How a small protein might hold a lectin-domain surface: a worked tutorial

The target is a ricin B lectin domain-containing protein from the mushroom Leucoagaricus leucothites, and the sequence used may be one domain of it. Domains of this family are best known for binding sugars. The binder is a minibinder of 63 residues. Every structure and every outcome below comes from computer prediction; nothing has been measured at the bench.

Target sequence: MLKLSIPNTMHTKLFSWLAFTVLSVVQTEFPRSDFVIENVYFPYYASVKNDSTEPGMPLVINDHATQSSYWSYDSVKGNLVNINSISSVLTAPSDDSDRLTIEVPDSTNSKQVWVYQNQNLLNRDNMQLCVTIDLTSPVGFAMRLCDGATGQKFNLVPKAK
Starting design: MIEVEADPNSMESLEDGDALYVRLDSGEKVLVHVEKAWSDDDAYYATGKDRHGREYNVRARKQ

Backbone model:
């Protein structure tokens, strides 16, 4: 019977190593506090054009956080609320537009329901599309097929108190 | 003032308050925050600043 030769040392050391490795897991849920949406690879933040509060204004890239770079997740509605606008929510493009916008909340609109998964921002209206940085014309955000590109990977970084 | 030649496709729909990603002659890549965008029969134009306050004139000839 050799069970006694290992159990104490093995249990504590294995548990310590396993706990340490768990701390390196990629973020998989929306923060409960206000946050910025920052690209993993580039210092780019999801903001609203001209820091506007107006419904219909497009989501744009800033290379620093501004008033409109702060979001809150409403876990009941699945909305990403733009704090600067108070109540307007991130909305995936319509068939007539290629740009994400902030819009008046509409509980019947699946284009306003967001999922954060594997550092991707996905929309319930079409889960095959990811929020994607588009640097080509004009610089902004688009919904594109999820393909693991660096422009599709975001950290949701809580606001410092 | 930094002068930049850009791709006309990148400027065709550019408006005030947009951003434009440009490559400088040095090879440096910068995000220009557009303060003013306009065009005439010959070209697209924009002025703006980067995150460090450097000023840019961006131009692209139309096809």
């Amino acid at each position: 019977m050799l069970k006694l030769s290992i159990p104490n040392t093995m249990h504590t050391k294995l548990f310590s190593w396993l706990a340490f490795t768990v701390l390196s897991v990629v973020q998989t849920e929306f923060p409960r506090s206000d946050f910025v949406i920052e690209n993993v690879y580039f210092p780019y933040y999801a903001s609203v054009k001209n820091d506007s509060t107006e419904p219909g204004m497009p989501l744009v890239i800033n290379d620093h956080a501004t008033q409109s770079s702060y979001w809150s997740y409403d876990s009941v509605k699945g909305n990403l609320v733009n704090i600067n606008s108070i109540s307007s929510v991130l909305t995936a493009p319509s068939d007539d537009s290629d740009r994400l916008t902030i819009e008046v909340p509409d509980s019947t609109n699946s284009k306003q329901v967001w999922v954060y998964q594997n550092q991707n921002l996905l929309n319930r209206d079409n889960m095959q599309l990811c929020v994607t940085i588009d640097l080509t014309s004009p610089v902004g955000f688009a919904m594109r097929l999820c393909d693991g590109a660096t422009g599709q990977k975001f950290n949701l970084v809580p606001k410092a108190k | 003032m930094i002068e930049v030649e850009a791709d006309p496709n990148s400027m065709e729909s550019l408006e005030d308050g947009d951003a434009l990603y440009v490559r400088l002659d040095s090879g440096e890549k910068v995000l220009v925050h557009v303060e003013k965008a306009w065009s005439d029969d010959d070209a697209y134009y924009a002025t703006g600043k980067d995150r460090h306050g450097r000023e840019y004139n961006v131009r692209a000839r139309k096809q």

In its modelled pose, the starting design lays two strands and nearby loops against the target. On the second strand, the binder's Asp18 forms salt bridges with the target's Lys49 and Arg99, and its Tyr21 rests on the target's Leu135. On the third strand, the binder's Leu31 and His33 meet the target's Asn62 and Asp63. From loops, the binder's Glu15 also pairs with Lys49, Leu14 touches Pro138, and Arg51 reaches Asp63. This design is the first template. Each mutant is compared with the current template and replaces it only if it ranks better.

Problem: A19L puts a larger, greasy side chain on the binder's second strand. Does it help?

Solution: This mutation is predicted to be harmful, and the template stays. Ala19 had paired backbone to backbone with the target's Val139. With Leu19 the model finds no placement it trusts, so there are no new contacts to read. The extra bulk may be hard to fit.

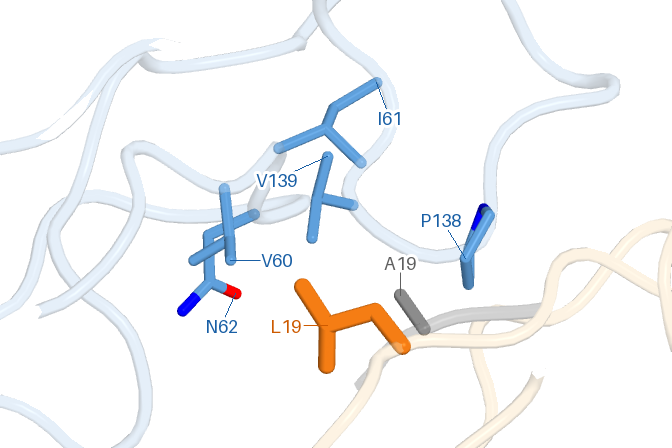
Close-up of A19L, with the old side chain in gray, the new one in orange and the target's Ile61, Pro138 and Val139 among the residues in blue. In every panel, a dashed line is a polar contact in that particular model; only those that persist from model to model count as bonds in the text.

Problem: S10R swaps a small side chain on the binder's first helix for a long, positively charged one. What follows?

Solution: The mutant is expected to hurt, so the template is unchanged. Ser10 made only slight contact with the target's Thr136, Ser137 and Pro138. Arg10 has no reliable modelled position here, and the contacts cannot say why.

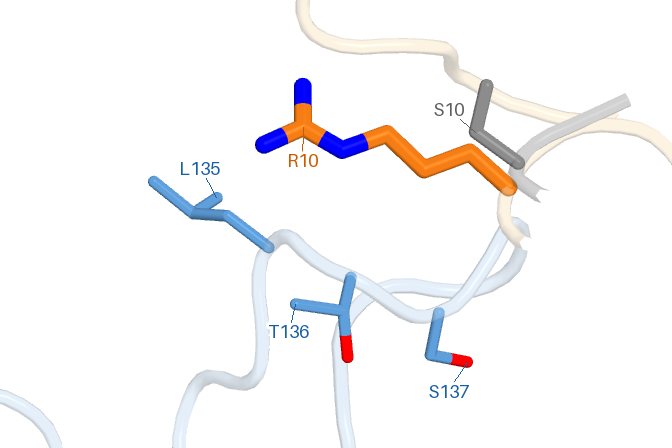
Close-up of S10R beside the target's Leu135, Thr136 and Ser137.

Problem: S10R+Y21L+K29L combines that arginine with two leucines, one on the second strand and one on the third. How does the trio fare?

Solution: Together the three are predicted to be helpful, and this mutant becomes the template. Arg10 now bonds to the backbone of the target's Leu135 and lies against Leu135 and Thr136. Tyr21 had touched Leu135; Leu21 touches Tyr44 as well. Lys29 had no steady partner, while Leu29 meets Phe42 and Leu135, and its backbone bonds to Tyr44. Some contacts disappear, including the backbone pairing of Ala19 with Val139. The leucines probably suit this greasy patch, but the trial cannot divide the credit.

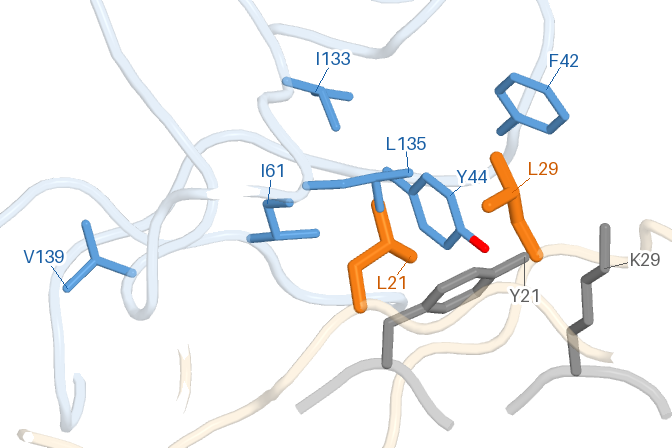
Close-up of Y21L and K29L near the target's Phe42, Tyr44 and Leu135.

Problem: R51W replaces a charged loop residue of the binder with a large aromatic one. Is that a good trade?

Solution: It is predicted to be very harmful, and the template stays. Arg51 had bonded to the backbone of the target's Asp63 and rested against that residue. Trp51 gets no dependable pose. A likely reason is the loss of a positive charge beside an acidic residue.

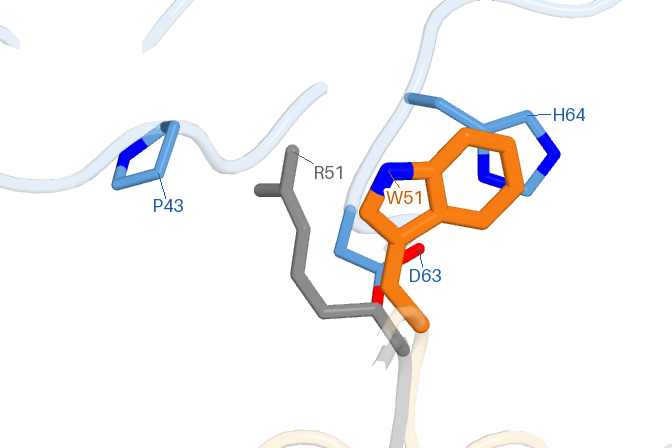
Close-up of R51W beside the target's Pro43, Asp63 and His64.

Problem: H33Q exchanges one polar side chain for another on the binder's third strand. Are the two interchangeable?

Solution: Apparently not: the mutation is expected to hurt, and the template is kept. His33 had a hydrogen bond to the target's Asp63, and Gln33 holds nothing steadily. Elsewhere, Asp18 loses its salt bridge with Lys49 and Arg51 its bond to Asp63, while Arg10 shifts its bonding from Leu135 to the backbone of Ser137 and Pro138. Histidine can carry a positive charge and glutamine cannot, which may matter next to an aspartate.

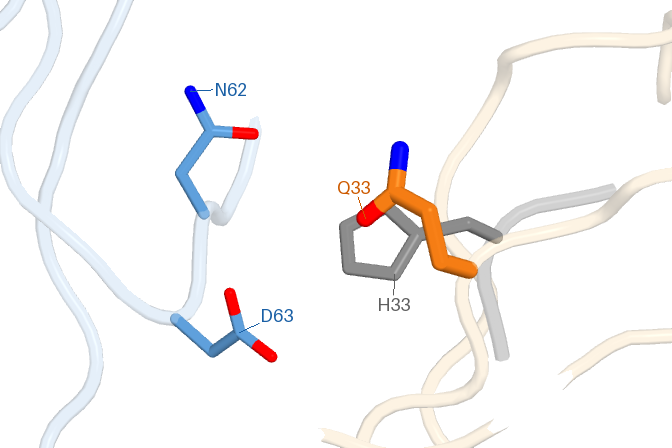
Close-up of H33Q beside the target's Asn62 and Asp63.

Problem: L21F keeps position 21, on the second strand, greasy but makes it aromatic. Does the surface accept it?

Solution: The mutant is predicted to be harmful, so it is set aside. Leu21 had nestled against the target's Tyr44 and Leu135, whereas Phe21 has no pose the model commits to. The larger ring possibly fits less well than leucine.

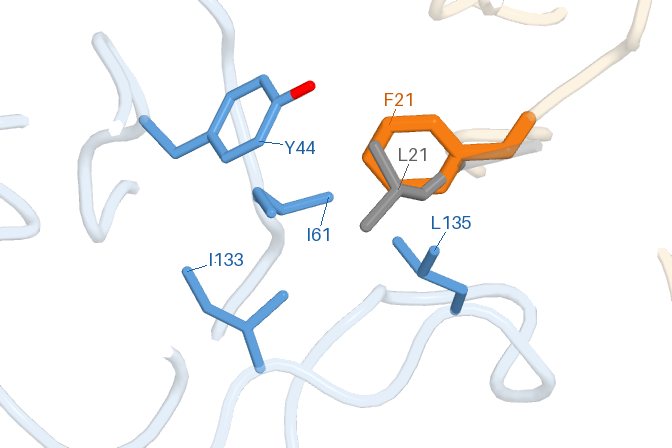
Close-up of L21F near the target's Tyr44, Ile61 and Leu135.

Problem: R10M+S13N+L31F changes the first helix, a loop and the third strand at once. What is the combined effect?

Solution: The set is expected to hurt badly, and the template survives. Arg10 had its bond to the backbone of Leu135, Ser13 only brushed Pro138, and Leu31 sat against the target's Ile61, Asn62 and Asp63. None of the three replacements is placed with confidence. Methionine lacks arginine's charge, which might contribute, but the blame cannot be divided.

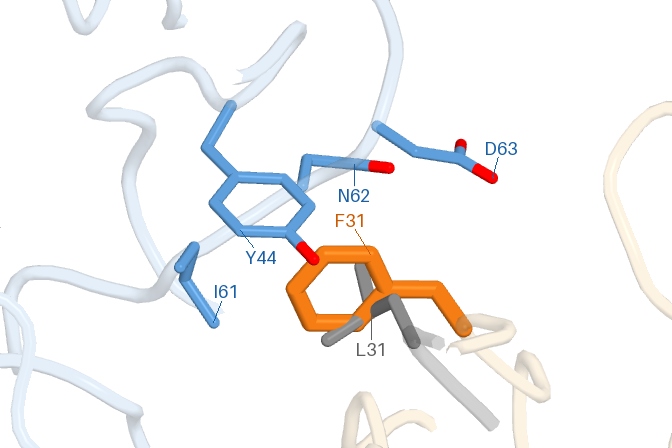
Close-up of L31F near the target's Tyr44, Ile61, Asn62 and Asp63.

Problem: A19T adds a small side chain with a hydroxyl group to the binder's second strand. Does that matter?

Solution: A great deal: this mutation is predicted to be strongly helpful, and the mutant is the new template. Ala19 had only grazed the target's Ile61 and Pro138. The side chain of Thr19 bonds to the backbone of Ile61, and the binder's Arg23 now rests on Leu135. Alanine has no polar group to make such a bond, which probably explains much of the gain.

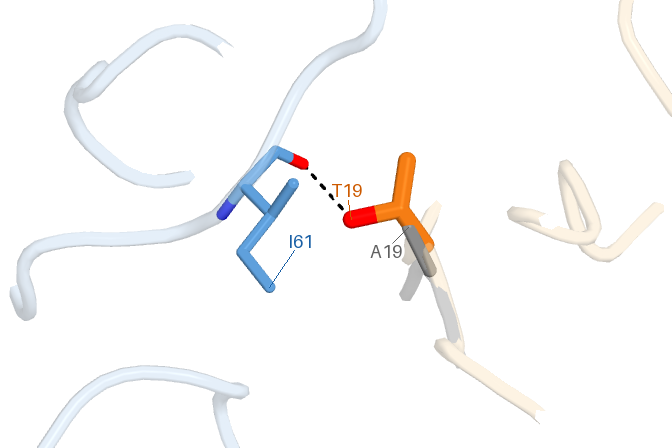
Close-up of A19T beside the target's Ile61.

Problem: R10T trades the long charged side chain on the first helix for a short polar one. What is lost?

Solution: Very little, it seems. The mutation is predicted to be harmless, neither better nor worse, and the template stays. Arg10's bond to the backbone of Leu135 goes, but Thr10 lies against the target's Thr136, Ser137 and Pro138. Those contacts may make up for the missing bond.

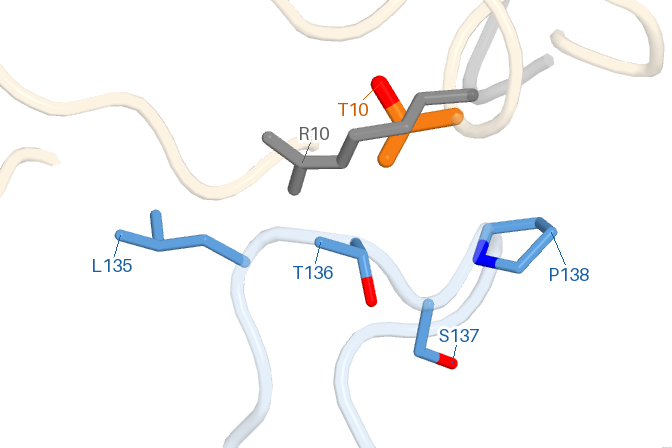
Close-up of R10T beside the target's Leu135, Thr136, Ser137 and Pro138.

Problem: T19S keeps the hydroxyl group at position 19 but removes a methyl group. Is the hydroxyl enough?

Solution: No; the mutant is expected to hurt severely, and the template holds. Thr19's bond to the backbone of Ile61 is absent, and Ser19 has only a faint touch on that residue. Serine is smaller, so the lost methyl group may have helped to hold the side chain in place.

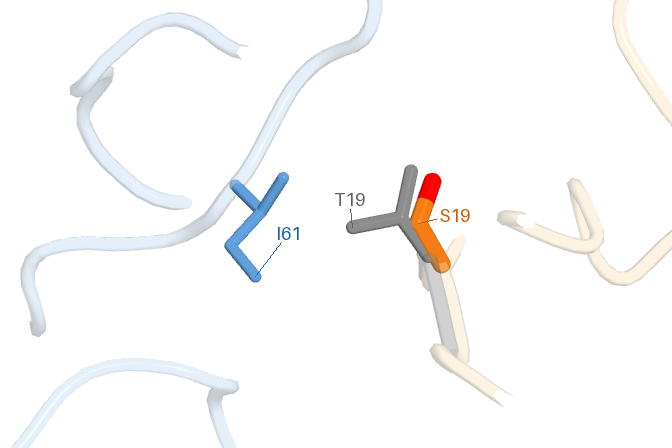
Close-up of T19S beside the target's Ile61.

Problem: R10E+E15D+L21M reverses a charge on the helix, shortens an acid in a loop and swaps one greasy side chain for another on the second strand. Can the interface absorb all three?

Solution: The combination is predicted to be very harmful, leaving the template in place. Before, Arg10 held Leu135, Glu15 paired with Lys49, and Leu21 rested on Tyr44, Ile61 and Leu135. None of the new side chains has a trustworthy position. The reversed charge is one plausible cause, though nothing here isolates it.

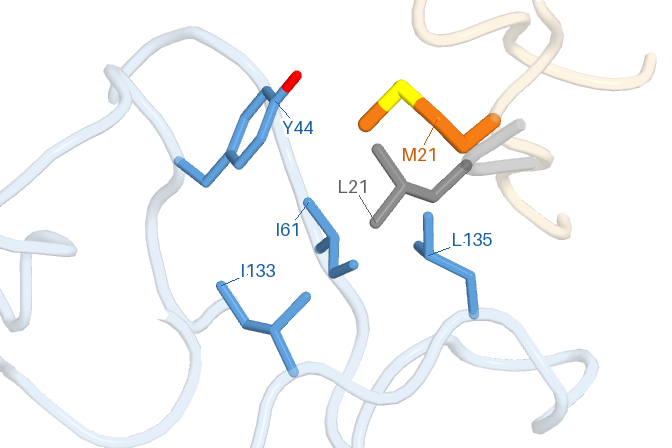
Close-up of L21M near the target's Tyr44, Ile61 and Leu135.

Problem: R23Y puts an aromatic ring in place of a charged side chain on the second strand. Better or worse?

Solution: Worse: the mutation is predicted to be harmful, and the template remains. Arg23 and Tyr23 both lie against Leu135. The visible change is nearby, where Leu29 moves its contact from Leu135 to Tyr44. That is too little to explain the result.

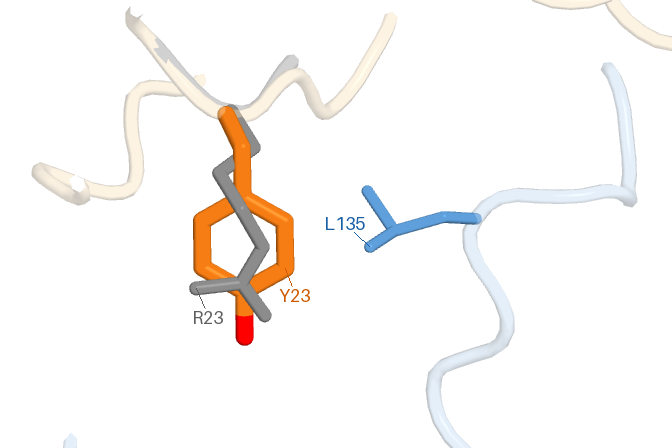
Close-up of R23Y beside the target's Leu135.

Problem: D18E keeps the negative charge on the second strand but lengthens the side chain. Is charge all that counts?

Solution: It seems not, since this mutant is expected to hurt badly and is dropped. Glu18 keeps the salt bridge with Lys49 that Asp18 made. However, Glu15 loses its own bridge to Lys49, and Thr19 loses its bond to Ile61. Leu31 gains contact with Tyr44, without rescuing the design. The longer acid perhaps disturbs its neighbors.

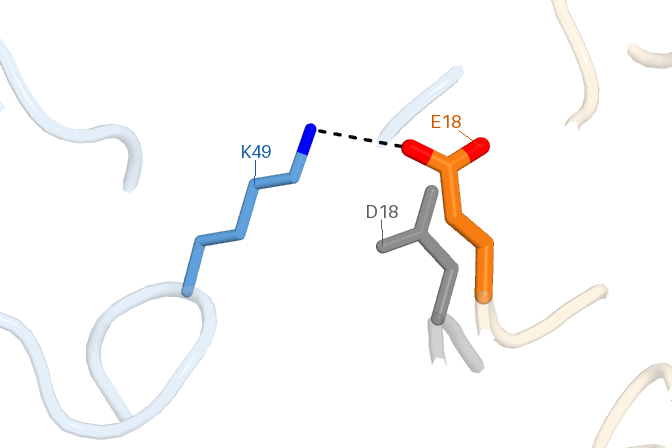
Close-up of D18E beside the target's Lys49.

Problem: E15K+L21F+R51H alters two loop positions and one on the second strand. What does the set do?

Solution: It is predicted to be very harmful, and the template is untouched. Glu15 had paired with Lys49, Leu21 had covered Tyr44, Ile61 and Leu135, and Arg51 had held Asp63. No replacement is confidently placed. Lys15 would bring a positive charge toward a positively charged lysine, a likely problem, but the three effects cannot be separated.

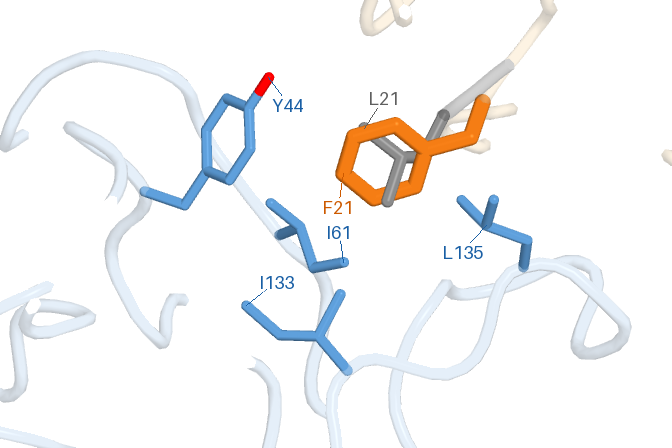
Close-up of L21F near the target's Tyr44, Ile61 and Leu135.

Problem: R23H tries a shorter, ring-shaped polar side chain at position 23. Does it serve as well as arginine?

Solution: The mutation is expected to hurt a great deal, so the template stands. Yet His23 rests on Leu135 just as Arg23 did, and the contacts leave the large drop unexplained.

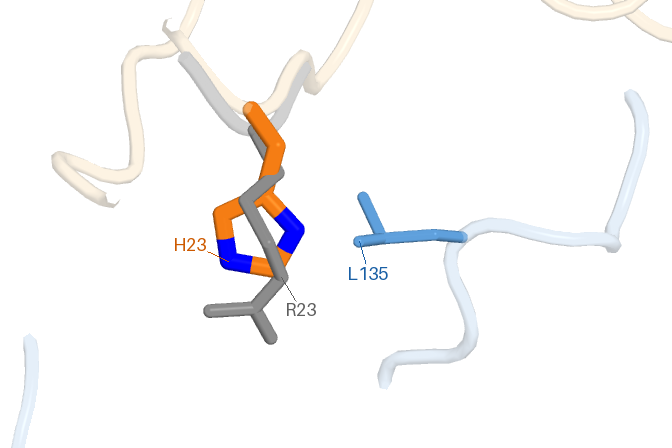
Close-up of R23H beside the target's Leu135.

Problem: V4I adds one carbon to a greasy side chain on the binder's first strand. Could so small a change register?

Solution: It does: the mutation is predicted to be helpful, and this mutant becomes the template. Neither Val4 nor Ile4 has a steady contact with the target, so the interface offers no explanation. An effect within the binder itself is possible, but unproven.

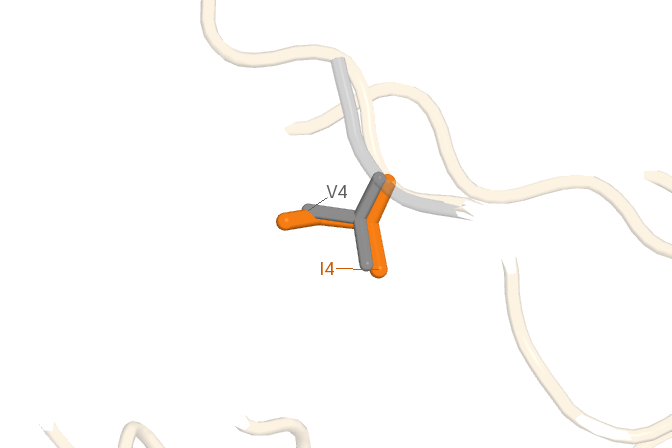
Close-up of V4I, where no target residue is close enough to be drawn.

Problem: N9Y+R10N+L31P changes two neighbors on the helix and one residue on the third strand. How does the template cope?

Solution: Poorly; the trio is predicted to be very harmful, and the template is retained. Asn9 had made slight contact, Arg10 had bonded to the backbone of Leu135 and Ser137, and Leu31 had leaned on Ile61, Asn62 and Asp63. All three new residues lack a confident position. Proline often disrupts strands, so L31P is a suspect, not a proven culprit.

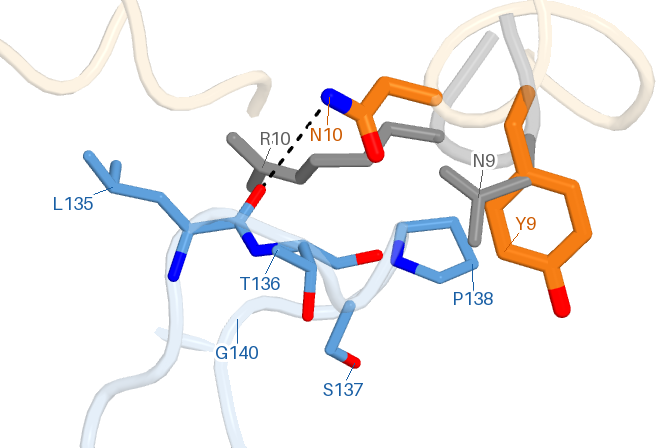
Close-up of N9Y and R10N near the target's Leu135, Thr136, Ser137 and Pro138.

The best design overall is therefore the last template, which carries S10R+Y21L+K29L+A19T+V4I and is predicted to be far better than the start.

Final design: MIEIEADPNRMESLEDGDTLLVRLDSGELVLVHVEKAWSDDDAYYATGKDRHGREYNVRARKQ

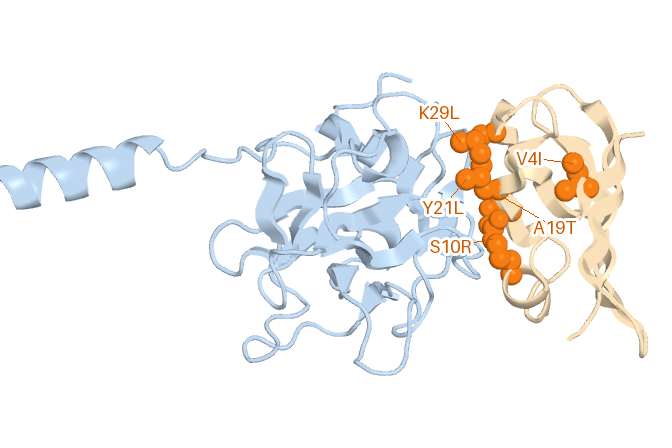
The whole final complex, with the target in pale blue, the binder in pale orange and the side chains that differ from the start as orange spheres.

What does this target want from a binder? The predictions favor a greasy center with polar, charged edges. At the center, leucines at positions 21 and 29 cover the target's Phe42, Tyr44, Ile61 and Leu135. Phenylalanine at 21 is predicted to hurt on its own, while the gain from Leu29 was seen only alongside other mutations. Leu31 rests on Ile61, Asn62 and Asp63, and its replacements failed only in combinations, so its own importance is less certain.

Position 19 favors threonine, whose side chain bonds to the backbone of Ile61; leucine, tried in the starting design, and serine both fared worse. Near Lys49, the predictions favor acids at 15 and 18, with aspartate rather than glutamate at 18. Near Asp63, they favor His33 and Arg51, and advise against Gln33 and Trp51. Arginine is also preferred at 23, for reasons the contacts do not show. Position 10 is more forgiving: threonine did as well as arginine there, and arginine alone did not help the starting design. Finally, V4I is a reminder that a residue away from the interface can still shift the prediction.